# Shaping a minibinder against UPF0178 protein BGO41_00295

The target is the bacterial UPF0178 protein BGO41_00295.

Target sequence: MKLWIDADGCPVVNQTIRLAKKYKIPVTVVKNYAIHIESDYAEIVTVDISRDSADYYIANHLLPNDLVITQDNGLAAMVLAKQGNVINVSGRVINSQNIDFILDSRHHGREARMKNLKGPRHKKRTTQDDRDFEMSLEKLISNAN

Starting minibinder: SEARRFLRRIKFLLDIAKDAGLSMLKMIIKIVRAFARMYLRYAEESGGKKSKKYYKKYQSWKKLLKKLKKEYKKKKKKQ

Predicted starting complex, target first:
């Protein structure tokens, strides 16, 4: 298992590297030149946004069972098609085994309350969101050991 | 551009699908259908410009889904 971080707009880069280092899991951060990230542990890959993109780089280089940290559903689809796994920045794990459950999660309780209301709920990221992500990621990578 | 990036993703998934066996292609169809339904739901739950953006993404994923189903029928016929 190797971790891949789609670093553009990613609020969990440092947390992910810290956890990867703790469990001795290889991690590659893929970024554009406008983002400044340094690490003594993670591999850092910079892509030229005029010719390439972080998502296409990750999709072409990942191996089956690798874990990709991303907010981008297009990259998520490509990762799943290559038998990889996805965790989003809120700590939601998506894989080929649970994707049906994720589709059906829209049916628990919320539909009954919100039939006459419209619009997705938008929440600012909080300290609890960071803890939720770290808990989910640590559970996933510690079990892989 | 966003449109060009989206077309590259479609080509990527189709290239995987053409080399895939029936079992893998069925899984790719499931994944693409999942994201198409998600974007449709987002469009229905959103308003204004966001709803239009999500619906365009839904339409693009739906076109991909149709192409994948055609590829599945083609491979199943040869087996």
């Amino acid at each position: 298992m190797k971790l891949w971080i789609d670093a553009d707009g990613c609020p969990v880069v440092n947390q992910t590297i810290r956890l990867a280092k703790k469990y001795k899991i290889p991690v590659t951060v893929v970024k554009n030149y406008a983002i400044h990230i340094e690490s003594d542990y993670a591999e850092i890959v910079t892509v030229d946004i005029s010719r390439d993109s972080a998502d296409y780089y990750i999709a072409n280089h990942l191996l089956p069972n690798d874990l990709v940290i991303t907010q981008d559903n297009g990259l998520a689809a490509m990762v799943l098609a290559k038998q990889g796994n996805v965790i989003n920045v809120s700590g939601r794990v998506i894989n080929s085994q649970n994707i049906d459950f994720i589709l059906d999660s829209r049916h628990h309780g919320r539909e009954a309350r919100m039939k006459n209301l419209k619009g997705p709920r938008h929440k600012k990221r909080t300290t609890q969101d960071d803890r939720d992500f770290e808990m989910s990621l640590e559970k996933l990578i510690s079990n892989a050991n | 551009s966003e449109a060009r990036r989206f077309l590259r993703r479609i080509k990527f998934l189709l290239d995987i699908a053409k080399d895939a066996g029936l079992s893998m292609l069925k899984m790719i169809i499931k994944i693409v259908r999942a994201f198409a339904r998600m974007y449709l739901r987002y469009a229905e739950e959103s308003g204004g410009k966001k709803s239009k953006k999500y619906y365009k993404k839904y339409q693009s994923w739906k076109k991909l889904l149709k192409k994948l189903k055609k590829e599945y029928k083609k491979k199943k016929k040869k087996q």

Every structure and every shift in binding described here is a computed prediction, unconfirmed by measurement.

## Charged positions and their neighbours

Is changing the binder's arginine 5 to isoleucine, tyrosine 39 to arginine and glutamate 44 to arginine likely to strengthen binding? No, it probably weakens it relative to the starting design, our template, and the variant cannot be placed reliably on the target. In the template's first helix, Arg5 forms salt bridges with the target's Asp55 and Asp72, which isoleucine cannot do. In the second helix, Tyr39 only grazes target Asn73 and Glu44 has no lasting partner. The lost charge pairing is a plausible cause, but the changes come together.

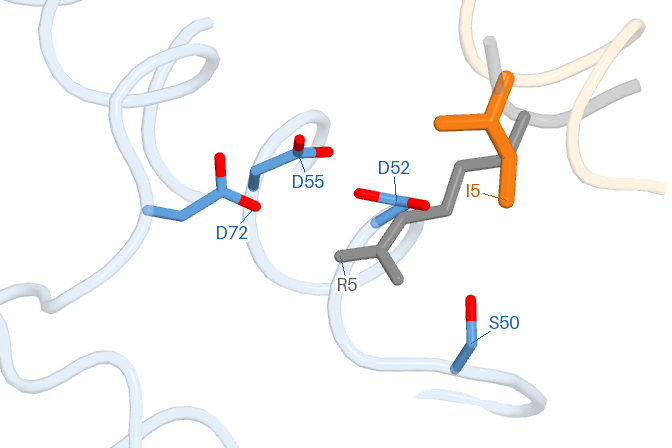
Arginine 5 to isoleucine beside target Asp55 and Asp72, with the old side chain gray, the new one orange and target residues blue. In every panel, a dashed line is a polar contact in that particular model; the text follows the consensus of the predictions, so the two can differ.

Does a variant with isoleucine 16 to glutamate, glutamate 45 to arginine and serine 46 to histidine improve on the template? No, it is predicted to be a long step backward, with no dependable bound arrangement. The binder's Ile16 rests against target Ala81, while Glu45 has no steady contact and Ser46, in a loop, just brushes target Lys118. Putting a charge against alanine's methyl group could be costly, though this variant does not isolate that effect.

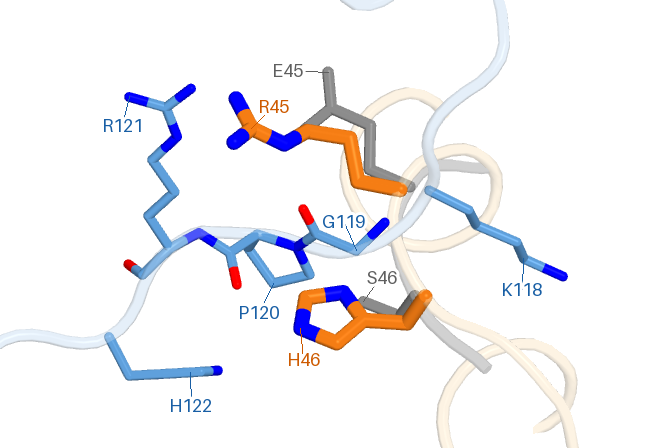
Glutamate 45 to arginine and serine 46 to histidine, overlaid on the template's pose near target Lys118 to His122.

## Along the binder's second helix

Is lysine 30 to alanine bad news for binding? Yes, predicted binding suffers, and the position of the binder becomes uncertain. Its Lys30 lies against target Asp100. Alanine gives up both the reach and the positive charge beside that acidic residue, and either loss might matter.

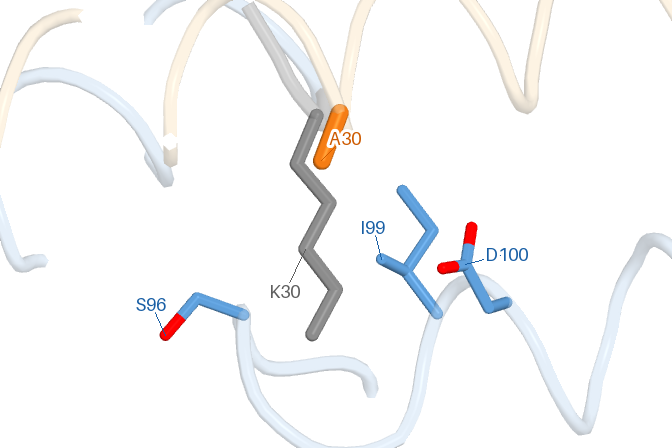
Lysine 30 to alanine, with target Ser96, Ile99 and Asp100.

Does methionine 38 to glutamine make a stronger binder than the template, or a weaker one? Neither; the two are expected to bind about equally. Met38 hardly meets target Asn73, whereas the glutamine amide hydrogen-bonds to it and the side chain also touches target Leu103. Elsewhere, binder Ile28, Phe35 and Arg41 pick up target Ala81, Ala76 and Ser105, respectively. A new hydrogen bond may only repay the cost of taking an amide out of water. The template keeps methionine.

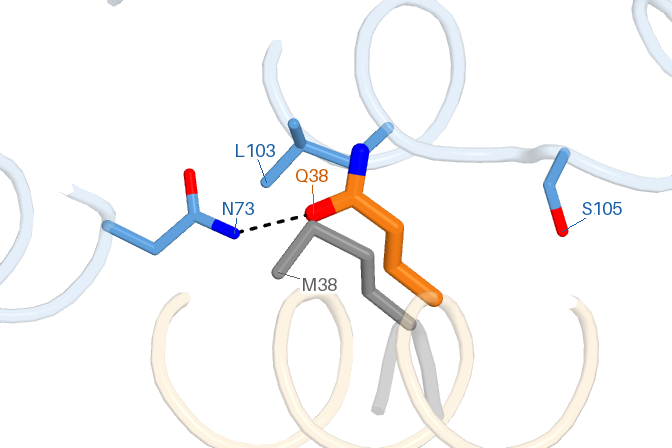
Methionine 38 to glutamine, with target Asn73, Leu103 and Ser105.

Is alanine 34 to arginine likely to tighten the complex? No, it probably loosens it, and no convincing pose emerges. The binder's Ala34 sits against target Ile99 and Leu103. A methyl group suits such a close, nonpolar spot, and a long, charged side chain presumably does not.

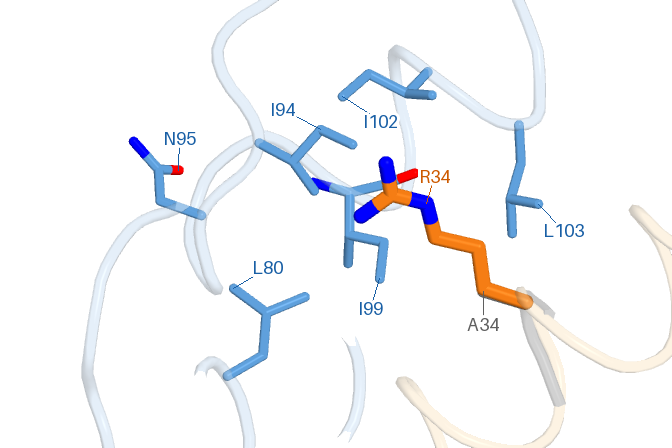
Alanine 34 to arginine, overlaid on the template's pose near target Leu80, Ile99 and Leu103.

Is the glutamate 45 to tryptophan variant an improvement? No, it is predicted to be on par, so the template stands. Where glutamate has no regular partner, the indole ring reaches target Ser105, His108 and Gly109. These contacts seem too peripheral to add much.

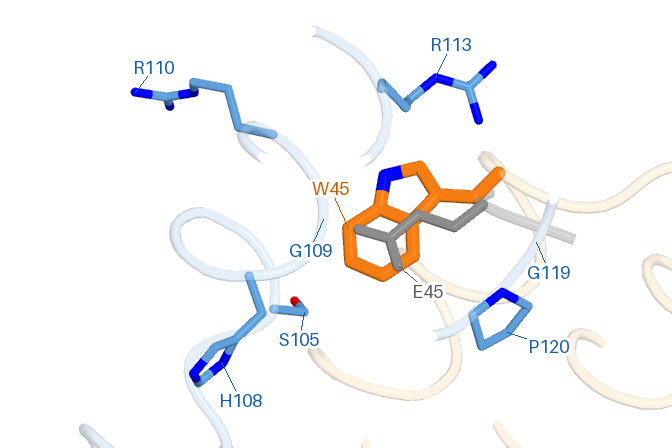
Glutamate 45 to tryptophan, with target Ser105, His108 and Gly109.

## Around the binder's Phe12

Does it hurt to combine phenylalanine 12 to leucine, phenylalanine 35 to tyrosine and arginine 37 to histidine? Yes, predicted binding suffers badly, and the variant finds no settled placement. Phe12, in the first helix, nestles among target Tyr56, Ala59, Met78 and Lys82. Phe35 lies against target Asn73 and Ala77, and Arg37 has no steady partner. Shrinking one contact residue and adding a hydroxyl to another could each do harm, and we cannot separate the three changes here.

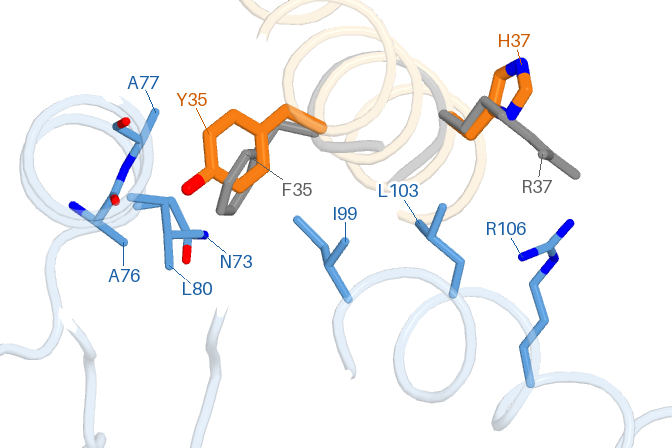
Phenylalanine 35 to tyrosine and arginine 37 to histidine, overlaid on the template's pose near target Asn73, Ala77 and Leu103.

Is phenylalanine 12 to leucine, on its own, stronger or weaker than the template? Much weaker, by prediction, again without a reliable pose. This change is therefore enough for a large loss, although it does not clear the other two. Leucine is still hydrophobic, so the target surface around Tyr56 and Met78 appears to need the size or flat shape of a ring.

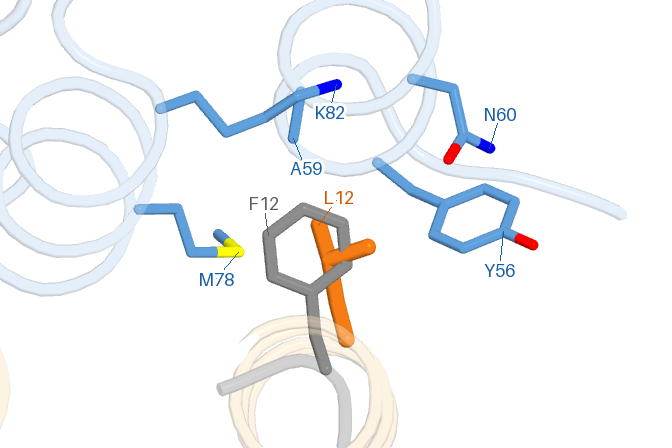
Phenylalanine 12 to leucine, with target Tyr56, Ala59, Met78 and Lys82.

Are arginine 9 to lysine, phenylalanine 12 to glutamine and alanine 34 to serine likely to strengthen binding together? No, they probably weaken it greatly, leaving the bound geometry unresolved. The binder's Arg9 forms salt bridges with target Asp55 and Asp72 while leaning on Gly74 and Met78. Lysine keeps the charge but lacks the broad guanidinium group, and the other changes put polar groups at largely nonpolar contacts. Losing the ring may be sufficient, so we learn little about positions 9 and 34.

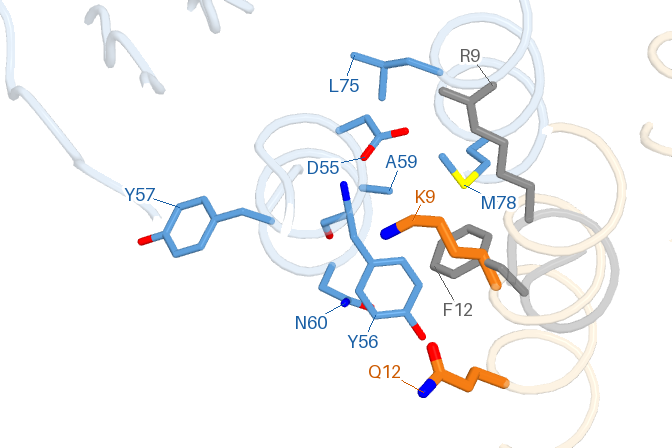
Arginine 9 to lysine and phenylalanine 12 to glutamine, overlaid on the template's pose near target Asp55, Tyr56 and Met78.

Does phenylalanine 12 to serine improve on the template? No, the prediction is a large step backward, with no trustworthy complex. Small, polar serine would leave most of the space between target Tyr56 and Met78 empty, which fits the idea that this site needs filling.

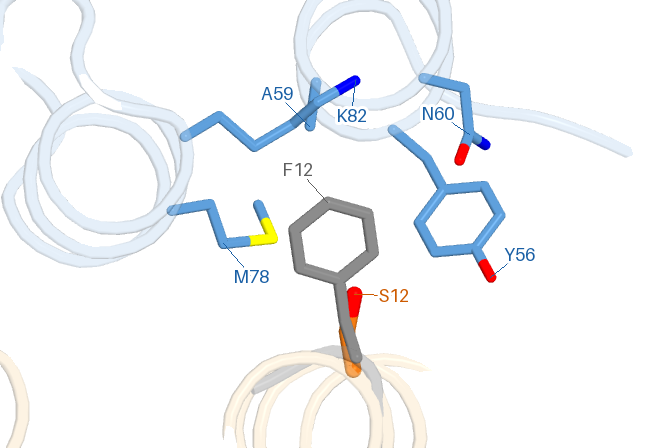
Phenylalanine 12 to serine, overlaid on the template's pose near target Tyr56, Ala59 and Met78.

## The rim and the centre

Is glutamate 45 to tyrosine bad news? No, it is predicted to be neutral, and it is not carried forward. Tyrosine merely skims target Gly109 and Lys118, where glutamate holds nothing steadily. As with tryptophan, a ring at this edge seems to offer little.

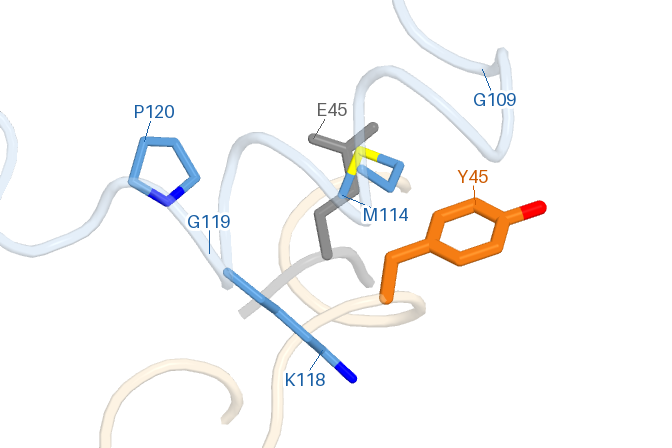
Glutamate 45 to tyrosine, with target Gly109 and Lys118.

Which better describes isoleucine 31 to phenylalanine, stronger or weaker? Far weaker in the calculation, which gives no firm placement. The binder's Ile31, in the second helix, fits against target Ala77, Leu80 and Ile99. A rigid ring is probably too bulky there and may hold the helices apart.

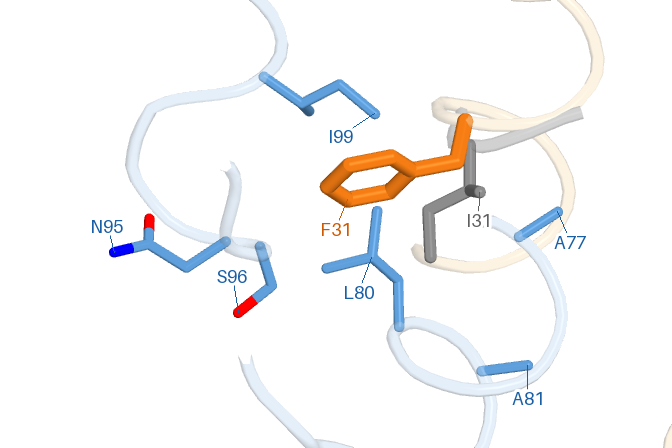
Isoleucine 31 to phenylalanine, overlaid on the template's pose near target Ala77, Leu80 and Ile99.

Is lysine 50 to phenylalanine likely to help? No, it is probably neutral, and lysine stays. This position is in the binder's third helix, and neither side chain keeps in touch with the target, so the ring apparently has nothing to grip.

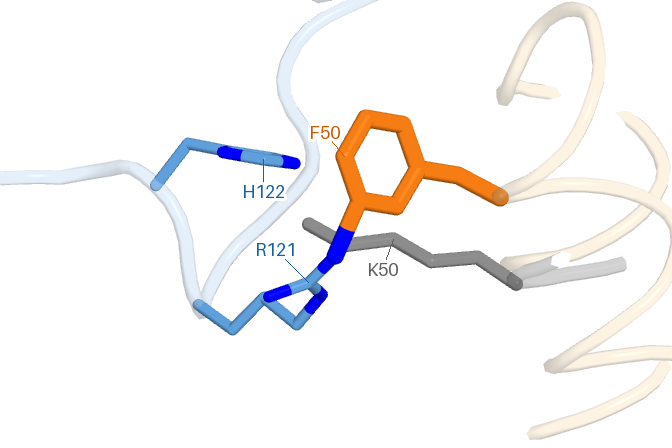
Lysine 50 to phenylalanine, with target Arg121 and His122.

Is the phenylalanine 12 to valine variant an improvement? No, it is expected to bind far more weakly, and its pose is indeterminate. Short, branched valine is unlikely to span target Tyr56, Ala59, Met78 and Lys82 as the ring does. Every replacement tried here is smaller and nonaromatic, so we cannot tell whether size or aromaticity matters more.

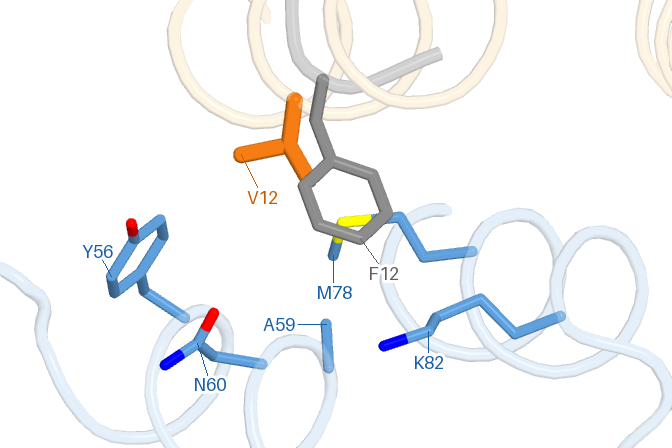
Phenylalanine 12 to valine, with target Tyr56, Ala59, Met78 and Lys82.

## The patch around the target's Ala81

Is isoleucine 16 to leucine bad news for binding? No, good news: predicted binding rises, and this variant becomes the template. Both side chains touch target Ala81. Elsewhere, binder Met27 now reaches Ala81 too, Phe35 meets target Leu117 and Arg41 meets target Ser105, while Arg8 slips off target Tyr56. Leucine generally suits a helix better and may allow a slightly different seating, but the contacts at position 16 do not themselves explain the gain.

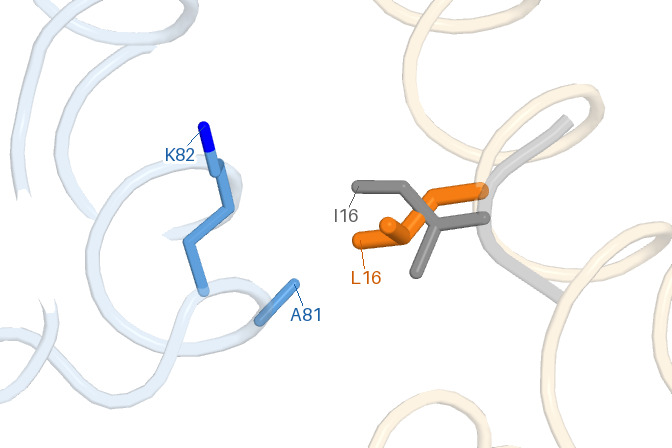
Isoleucine 16 to leucine, with target Ala81 and Lys82.

Does methionine 24 to glutamine give a stronger or a weaker binder than this new template? A stronger one, as modelled, so it becomes the template, with Leu16 retained. Like methionine, glutamine lies against target Gln83, but it also hydrogen-bonds to the backbone of target Ala81. That bond plausibly anchors the second helix. Binder Arg8 regains target Tyr56, Leu16 adds Lys82 and Met27 adds Leu80, while Ala34 and Phe35 leave target Ile99 and Phe35 also leaves Leu117.

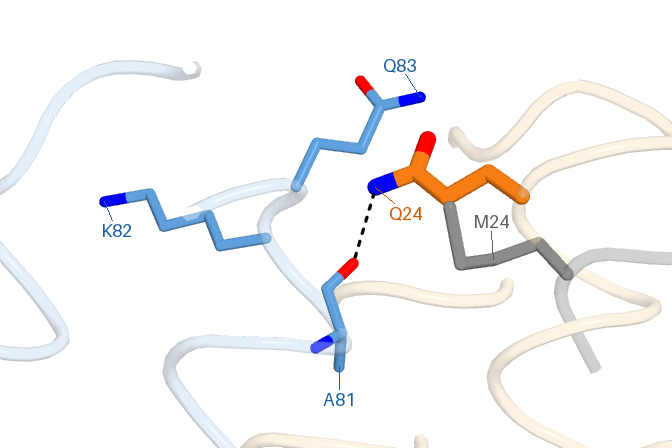
Methionine 24 to glutamine, with target Ala81, Lys82 and Gln83.

Are methionine 27 to leucine, isoleucine 31 to valine and arginine 37 to asparagine likely to strengthen binding? Yes, likely, and all three are kept. Leu27 holds on to target Leu80 and Ala81 but gives up Ser96. Val31 keeps target Ala77 and trades Leu80 for Ala81. Arg37 forms a salt bridge with target Asp100 in the current template, whereas Asn37 only grazes it. Binder Phe35 gains target Gly74, and Arg8 loses its salt bridge with target Asp52. Compact side chains may let the helix settle closer, consistent with phenylalanine faring poorly at 31, but no single change can be credited.

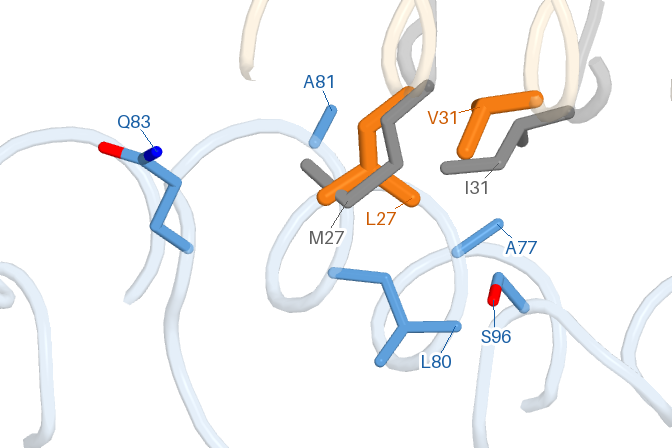
Methionine 27 to leucine and isoleucine 31 to valine, with target Ala77, Leu80, Ala81 and Ser96.

## What the target wants from a binder

The best design carries Leu16, Gln24, Leu27, Val31 and Asn37. It is predicted to bind far better than the starting design, with a confidently modelled interface.

Final sequence: SEARRFLRRIKFLLDLAKDAGLSQLKLIIKVVRAFANMYLRYAEESGGKKSKKYYKKYQSWKKLLKKLKKEYKKKKKKQ

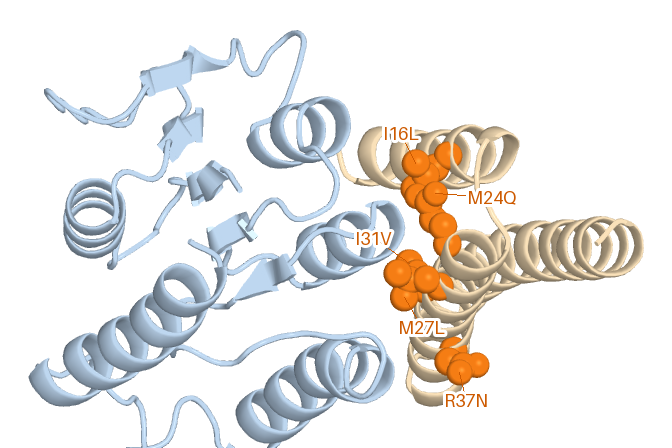
The whole final complex, with the target pale blue, the binder pale orange and side chains that differ from the start as orange spheres.

The predictions favor a large aromatic residue at binder position 12, where phenylalanine covers target Ala59 and Met78. Beside it, Arg5 pairs with target Asp55, and Arg9 with Asp55 and Asp72, although neither arginine is tested alone.

Around target Ala77, Leu80 and Ala81, they favor modest aliphatic side chains: the binder's Leu16, Leu27, Ile28 and Val31. At the border of that patch, Gln24 supplies an amide for the target's backbone. Further along, binder Phe35 and Met38 cover target Leu103, Arg41 pairs with Asp104, and Tyr42 and Glu45 meet His107.

The predictions argue against a smaller, nonaromatic residue at binder position 12, a ring at 31, arginine in place of the small Ala34, and trimming Lys30 to alanine. Aromatic residues at 45 or 50 bring no predicted gain. This target appears to reward a close fit along the helix bearing Ala77 to Ala81 more than extra bulk at the edges.